The target is a cysteine methyltransferase from the Microgenomates group.

Target sequence: MDKSGCPRYHSKRNEFFRQVYRVVTQIPRGKVITYGAVAKALGTRNSRLVGWALHGNKNLKVPCHRVVFKDGGLAPHYVFGGEKEQRKRLEKEGIKFIDGKVDLKKYSWQPDQSRS

Starting nanobody, numbered sequentially along the chain: QVQLVESGGGLVQAGGSLRLSCAASGRIFSTDIMGWYRQAPGKQRELVAAIIDDEFTEYGDFVKGRFTISRGNAKNTVYLQMNSLSVEDTAVYYCAAGRLPFSGELDLAPSAMDYWGQGTQVTVSS

Modelled complex:
Amino acid sequence: MDKSGCPRYHSKRNEFFRQVYRVVTQIPRGKVITYGAVAKALGTRNSRLVGWALHGNKNLKVPCHRVVFKDGGLAPHYVFGGEKEQRKRLEKEGIKFIDGKVDLKKYSWQPDQSRS
Amino acid sequence: QVQLVESGGGLVQAGGSLRLSCAASGRIFSTDIMGWYRQAPGKQRELVAAIIDDEFTEYGDFVKGRFTISRGNAKNTVYLQMNSLSVEDTAVYYCAAGRLPFSGELDLAPSAMDYWGQGTQVTVSS
């Protein structure tokens, strides 16, 4: 029998989702990060797990609109109103688009590497 | 192309246990999801258990803690440990594999799976 004396109130999925939201909350206004960079910060190579977590987000205070594809493209299924709403939010933050995409050379941001 | 081969099915008495195995071959590294589904006569195929990215598990509501999906030491193998079996668990059990979407909700419906095994019969006698 495993060490089952501790209550199992949270799934491994819920903890991973919370970690995604914590990273995303760090993204400054006017900056973006890619799904892949969020995944890397959390020790996974599977950026689709980040997409899964962000689609599950119900908290408007988590700035998931600041997460974009590796080419700067926006999420068609952005949870709070699709690609059009994601663009509006980024434009309000001063981000300019070139052919519908964010210029990652200008606007990308990386998570804090406090433990190198 | 991924190929899935199930084994471990058979006849078991109610209250008993059975362990199913699924060996995957081919381009398995292009799938994020492996799972077990079942189909009883006259019923629709339904989710039993899935493992996502080798870490996260989901179960059908009817499982109620009786079944456990796991990976083997070789990442190309997935197991289903079935305990406390009842007659209602009699079905053909299928291994399946699929991929998370680039963005969007996790979809574990049978129609969302890309690859299927041929199935293994599990029969639970009273």

Every structure and binding outcome here is computed rather than measured.

## Candidate 1: Asp32 and Asp53

According to the prediction, changing aspartate 32 to asparagine and aspartate 53 to tryptophan makes the binder far worse at holding the target. In the starting design, Asp32 in CDR1 and Asp53 in CDR2 both hydrogen-bond to target Asn46, and Asp53 also rests against target Asn46 and Leu49. The candidate cannot be placed reliably on the target. Disrupting the hydrogen bonds is a plausible cause, but neither substitution can be singled out. The starting design remains the parent, the design on which the next candidate is built.

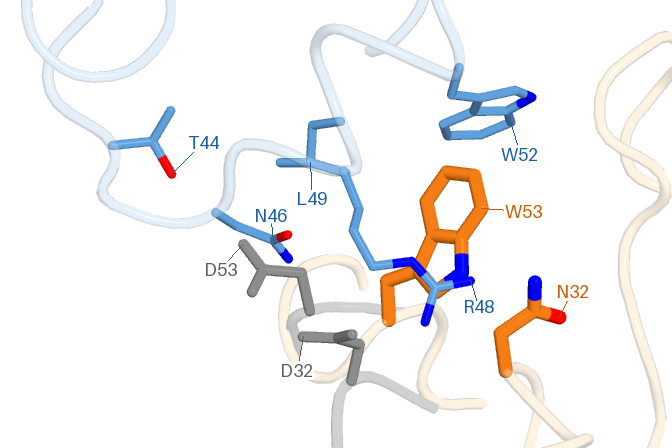
Aspartate 32 to asparagine and aspartate 53 to tryptophan near target Asn46 and Leu49, with old side chains gray, new ones orange and target residues blue. Only one of the repeated predictions is pictured each time, with dashes for its possible hydrogen bonds; the description keeps to bonds found in a majority of the models.

## Candidate 2: Ile52

The predicted effect of isoleucine 52 to asparagine on binding, judged against the parent, is a large reduction. Ile52, in CDR2, only grazes target Leu49 and Trp52, yet with asparagine no dependable binding arrangement emerges. A polar amide may sit poorly beside these hydrophobic residues, or isoleucine may support the shape of its own loop.

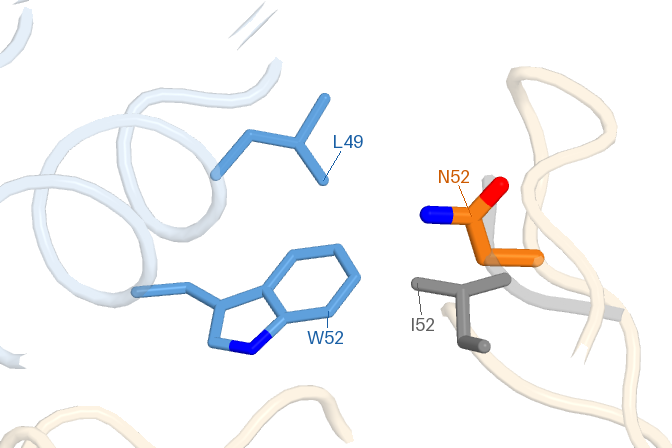
Isoleucine 52 to asparagine, laid onto the parent's pose beside target Leu49 and Trp52.

## Candidate 3: Glu55

For glutamate 55 to glutamine, the computed verdict is a gain. Glu55, in CDR2, lightly brushes target Lys12; glutamine does the same and also just reaches target Leu49. A neutral side chain may be easier to accommodate near leucine, though such faint contacts explain little. This candidate becomes the parent.

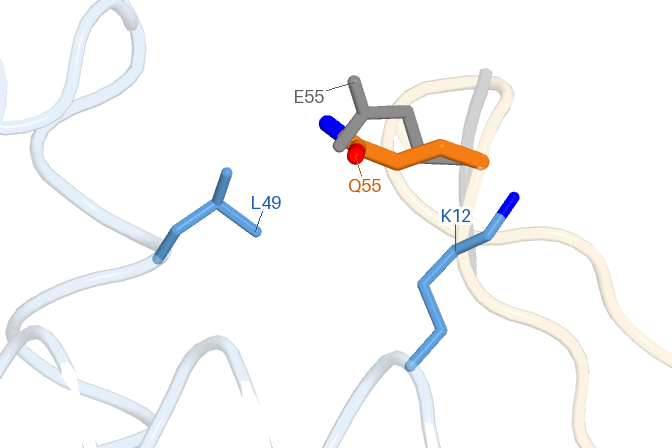
Glutamate 55 to glutamine, with target Lys12 and Leu49.

## Candidate 4: Ser103

Serine 103 to glycine yields a binder predicted to be about equivalent to the parent. Ser103, in CDR3, skims target Tyr35, Phe69, Ala75, Pro76 and His77, while glycine skims target Gly51, His55 and His77. Neither makes a firm contact, so the serine hydroxyl appears dispensable. The substitution is not kept.

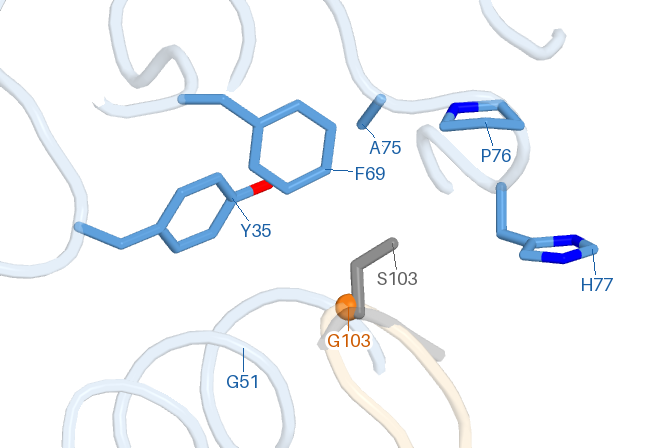
Serine 103 to glycine, with target Tyr35, Gly51, Phe69 and His77.

## Candidate 5: Arg99

Introduced into this binder, arginine 99 to proline is a setback for predicted binding. Arg99, in CDR3, lies close to target Arg48, an apparently unfavorable pairing of positive charges. Proline removes that pairing but makes no lasting target contact. Binder Ser103 gains a backbone hydrogen bond to target His55 and packing against target His77, so the contacts do not explain the loss. Proline's rigid backbone may constrain the loop unhelpfully. Arg99 stays.

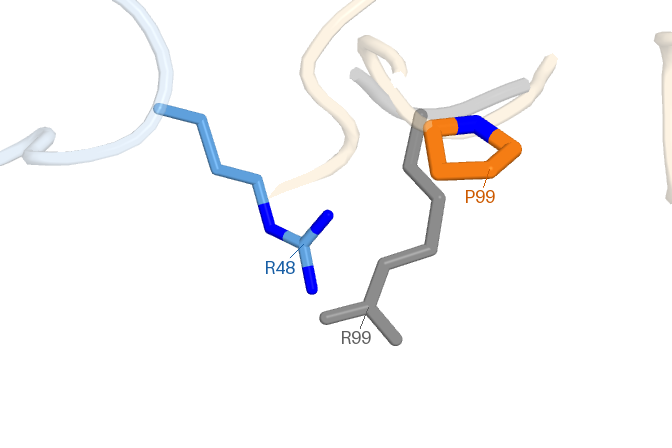
Arginine 99 to proline, with target Arg48.

## Candidate 6: Ile52

According to the prediction, isoleucine 52 to asparagine, now in the parent carrying Gln55, makes the binder much worse at holding the target. Light contact with target Leu49 and Trp52 again gives way to an uncertain placement of the binder. A residue can evidently matter even when it has little direct contact.

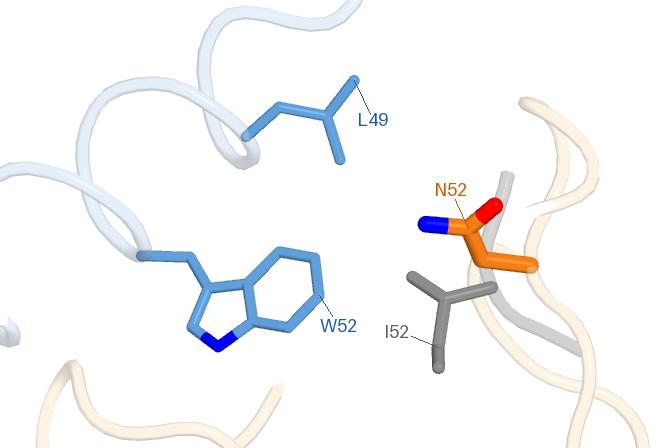
Isoleucine 52 to asparagine, superimposed on the parent's pose with target Leu49 and Trp52.

## Candidate 7: Tyr59

The modelled effect of tyrosine 59 to asparagine on binding is roughly neutral. Tyr59, in CDR2, has no consistent contact with the target, and asparagine only just reaches target Tyr9. The position seems peripheral enough to tolerate losing an aromatic ring. The parent is unchanged.

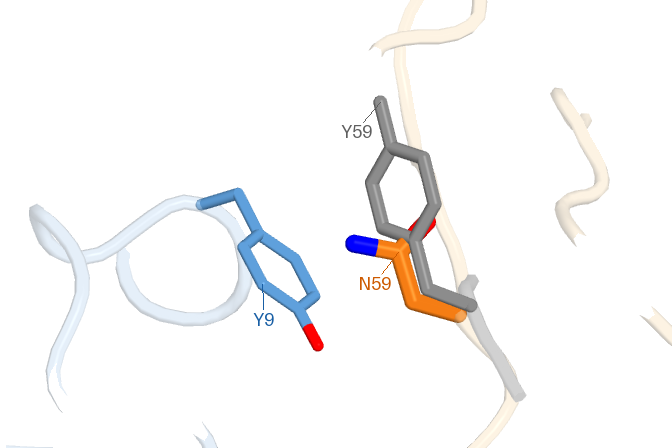
Tyrosine 59 to asparagine, with target Tyr9.

## Candidate 8: Ser103 and Glu105

For serine 103 to glycine together with glutamate 105 to asparagine, the predicted verdict is a gain. In CDR3, Gly103 remains in loose contact around target Tyr35, Phe69 and His77, and Asn105 lies against target His55 as glutamate does. The glycine alone is neutral on this same parent in candidate 4, which suggests that asparagine contributes, by itself or helped by a more flexible loop. The contacts show no clear reason. Both substitutions pass into the new parent.

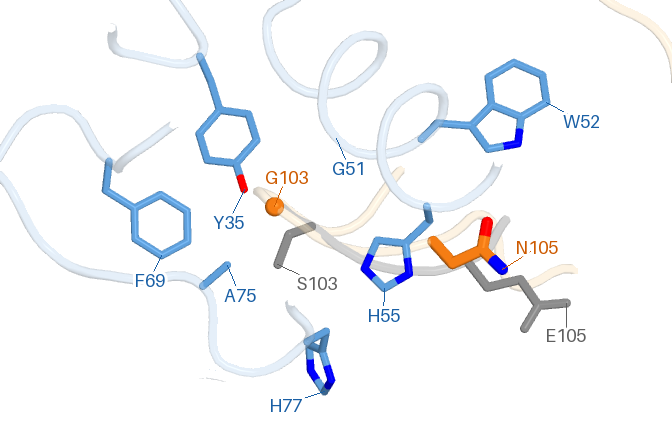
Serine 103 to glycine and glutamate 105 to asparagine, with target Tyr35, His55, Phe69 and His77.

## Candidate 9: Phe102 and Gly103

Phenylalanine 102 to leucine and glycine 103 to valine, applied together, yield a binder expected to be on a par with the parent. In CDR3, Phe102 presses against target Arg48 and Phe69. Leucine here keeps only the Arg48 contact, while Val103 settles against target Tyr35, Gly51 and Phe69. Packing is redistributed with no apparent net benefit, and the pair is not carried forward.

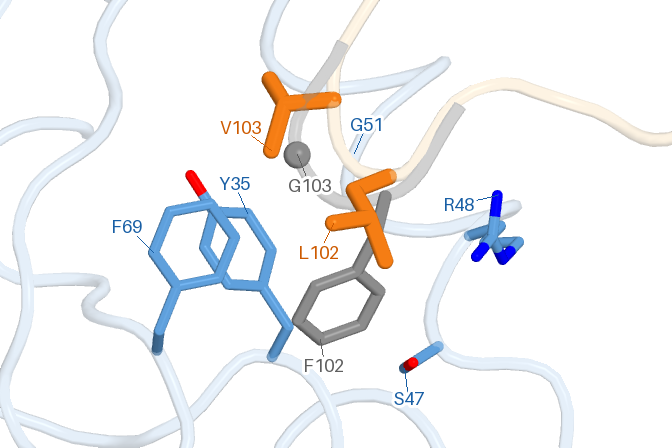
Phenylalanine 102 to leucine and glycine 103 to valine, with target Tyr35, Arg48, Gly51 and Phe69.

## Candidate 10: Phe102 and Asn105

Introduced together, phenylalanine 102 to proline and asparagine 105 to glutamate are a neutral change for predicted binding. Pro102 retains contact with target Phe69 but gives up packing against target Arg48. Glu105 stays against target His55 and adds a hydrogen bond to it. The effects may cancel, or both may be small. The parent stays as it is.

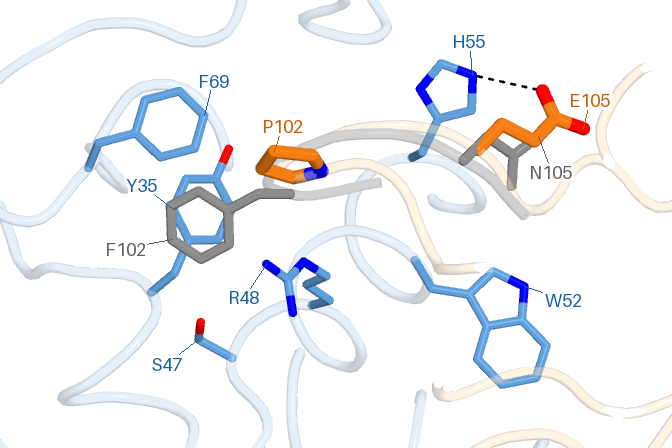
Phenylalanine 102 to proline and asparagine 105 to glutamate, with target Arg48, His55 and Phe69.

## Candidate 11: Glu58 and Gly103

According to the prediction, glutamate 58 to asparagine with glycine 103 to isoleucine makes the binder far worse at holding the target. Glu58, in CDR2, forms a salt bridge with target Arg13; the shorter, neutral asparagine loses it and merely brushes target Arg8. Ile103 leans on target His55 and His77, while binder Asn105 loses its packing against that His55. Either the missing charge pair or crowding in CDR3 could be responsible, and neither substitution is kept.

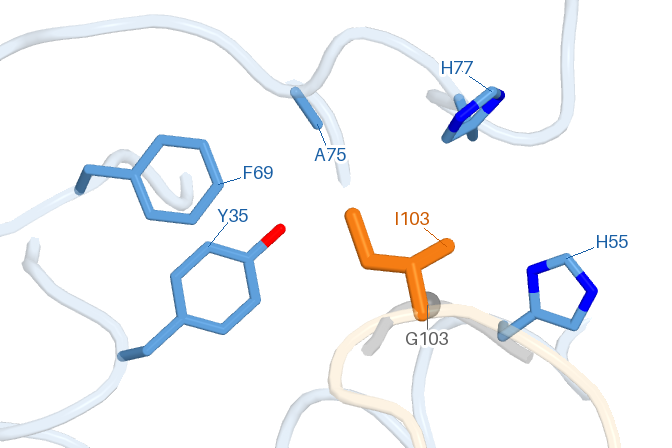
Glycine 103 to isoleucine near target His55 and His77, with the parent laid onto the new pose.

## Candidate 12: Phe56 and Pro101

The computed effect of phenylalanine 56 to valine with proline 101 to glutamate is a large reduction in binding. Phe56, in CDR2, nestles among target Lys12, Arg13, Phe16, Leu49 and Trp52, and the smaller valine no longer packs against Lys12 or Leu49. In CDR3, Pro101 grazes target Arg48, whereas glutamate finds no stable partner.

Binder Asp53 also loses its hydrogen bond to target Asn46. New contacts, including a salt bridge from binder Asp32 to target Arg48, evidently do not compensate. Poorer filling of the site around binder position 56 is plausible, but losing proline's rigidity may matter too.

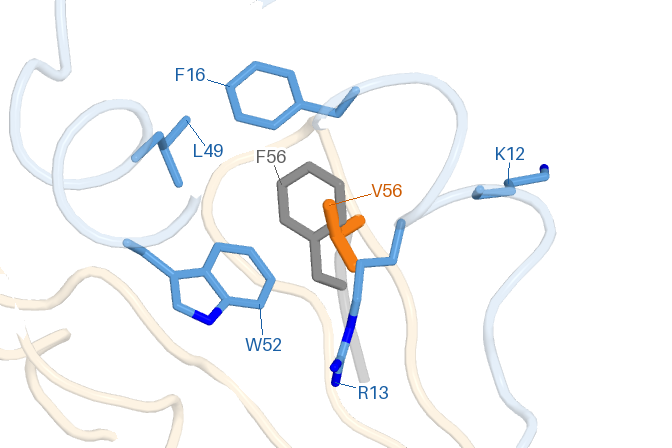
Phenylalanine 56 to valine, with target Lys12, Arg13, Phe16, Leu49 and Trp52.

## Candidate 13: Leu106

For leucine 106 to phenylalanine, the predicted verdict is a large loss. Both side chains at this CDR3 position lie against target Trp52, so the contacts alone do not account for it. The larger, flat ring may fit the available space less well than leucine, which is retained.

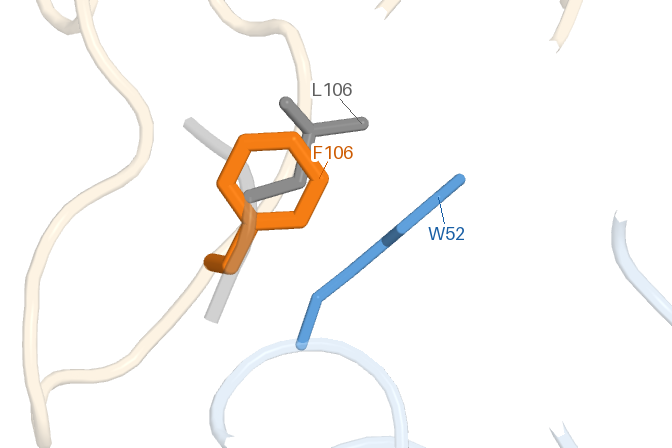
Leucine 106 to phenylalanine, with target Trp52.

## Candidate 14: Phe102

Phenylalanine 102 to leucine, applied alone, yields a binder predicted to be tighter. Leucine packs against target Arg48 and Phe69 just as phenylalanine does, so an aromatic ring seems unnecessary, and the smaller side chain may fit more comfortably. Candidate 9 differs from this one only by Val103, which suggests that valine cancels the benefit there. This candidate becomes the parent.

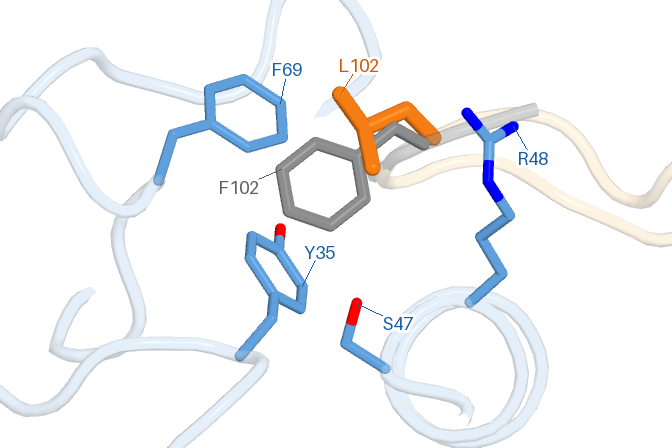
Phenylalanine 102 to leucine, with target Tyr35, Ser47, Arg48 and Phe69.

## Candidate 15: Asp54 and Asn105

Introduced into this binder, aspartate 54 to valine and asparagine 105 to histidine are a major setback for modelled binding. Position 54, in CDR2, makes no persistent target contact with either side chain, and His105 keeps asparagine's contact with target His55. However, the parent's hydrogen bond between the backbones of binder Gly104 and target Trp52 disappears. The bulkier histidine may displace its neighbor, although an effect of valine on CDR2 cannot be excluded. Both are discarded.

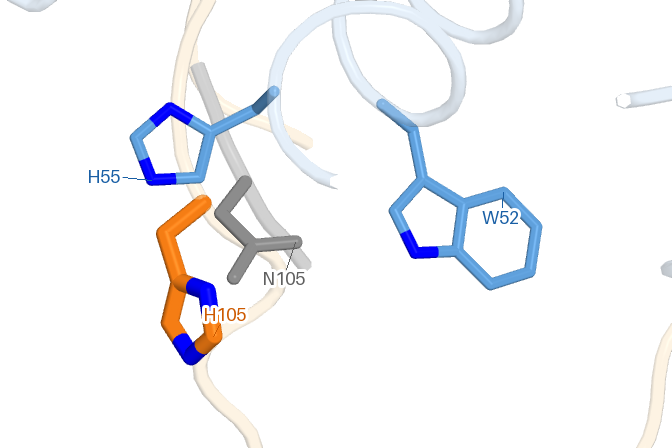
Asparagine 105 to histidine, with target Trp52 and His55.

## Candidate 16: Leu106

According to the prediction, leucine 106 to phenylalanine, now in the parent carrying Leu102, makes the binder far worse at holding the target. Phe106 still meets target Trp52, and binder Asn105 gains contact with target His77, but binder Gly104 loses its backbone hydrogen bond to target Trp52. That loss is not seen in candidate 13, so an awkward fit of the ring is the likelier common cause.

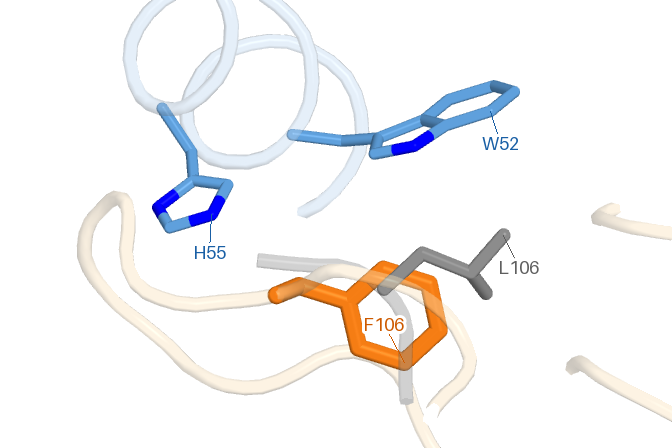
Leucine 106 to phenylalanine, with target Trp52 and His55.

## Candidate 17: Phe56

The expected effect of phenylalanine 56 to glycine on binding, judged against the parent, is a large reduction. All the ring's packing vanishes, leaving a faint contact with target Ser11, and the binder shifts on the target. Binder Gln55 gains packing against target Leu49, but binder Asp53 no longer packs against target Asn46, and the backbone bond from binder Gly104 breaks. This lone substitution suggests that Phe56 anchors the wider interface.

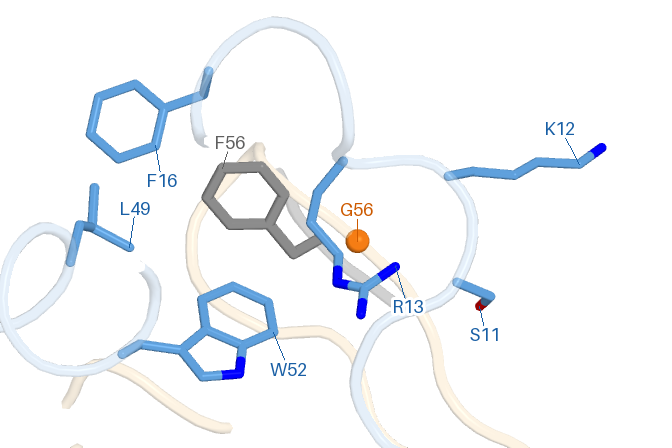
Phenylalanine 56 to glycine, with target Ser11, Lys12, Arg13, Phe16, Leu49 and Trp52.

## Candidate 18: Leu106

For leucine 106 to glutamate, the computed verdict is a large loss. Glutamate abandons target Trp52 and only brushes target His55. Binder Gly104 trades its backbone hydrogen bond with target Trp52 for one to target His55, and binder Glu58 gains packing against target Arg13 and Trp52. A charged carboxylate is probably a poor replacement for leucine against tryptophan's largely nonpolar ring. The parent is retained.

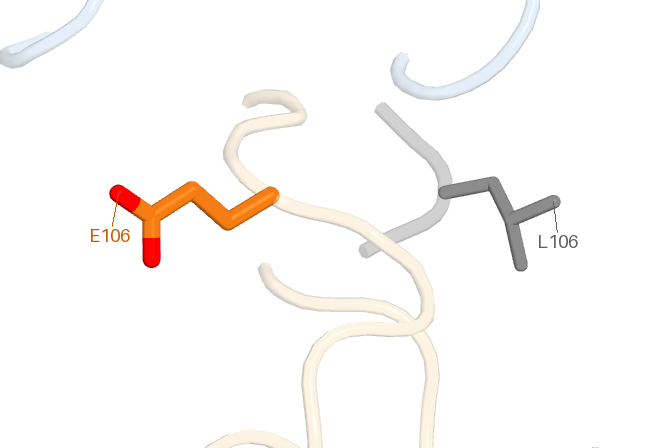
Leucine 106 to glutamate, with the parent laid onto the new pose.

## What the predictions favor

Candidate 14 is the best design overall, with a confidently modelled interface and predicted binding far better than that of the start. It carries glutamate 55 to glutamine, phenylalanine 102 to leucine, serine 103 to glycine and glutamate 105 to asparagine.

Final sequence: QVQLVESGGGLVQAGGSLRLSCAASGRIFSTDIMGWYRQAPGKQRELVAAIIDDQFTEYGDFVKGRFTISRGNAKNTVYLQMNSLSVEDTAVYYCAAGRLPLGGNLDLAPSAMDYWGQGTQVTVSS

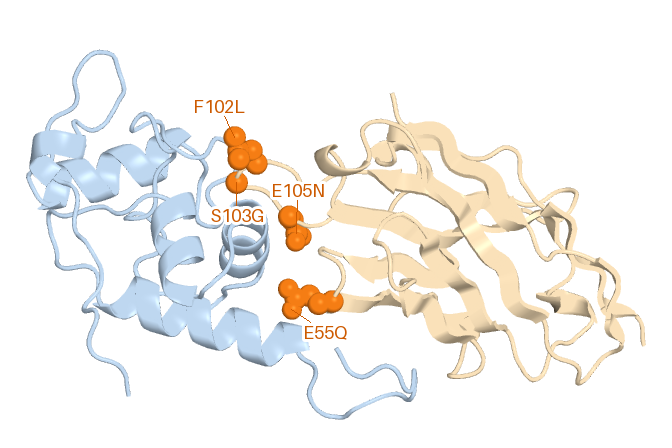
The whole final complex, with the target pale blue, the binder pale orange and side chains that differ from the start as orange spheres.

The predictions favor well-fitted hydrophobic side chains around target Leu49 and Trp52: a large ring at binder position 56, isoleucine at 52 and leucine at 106. Binder Leu100, never varied, joins this cluster and makes a backbone hydrogen bond to target Arg48. Against target Arg48 and Phe69, leucine is preferred to phenylalanine at binder position 102.

The favored designs also keep the polar contacts from binder Asp32 and Asp53 to target Asn46, and from binder Glu58 to target Arg13, although these residues are changed only in paired substitutions. Elsewhere in the binder, the predictions favor neutral Gln55 and the combination of Gly103 with Asn105, with Gly104 bonded to the backbone of target Trp52.

They argue against asparagine at binder position 52, a small residue at 56, proline at 99, and either phenylalanine or glutamate at 106.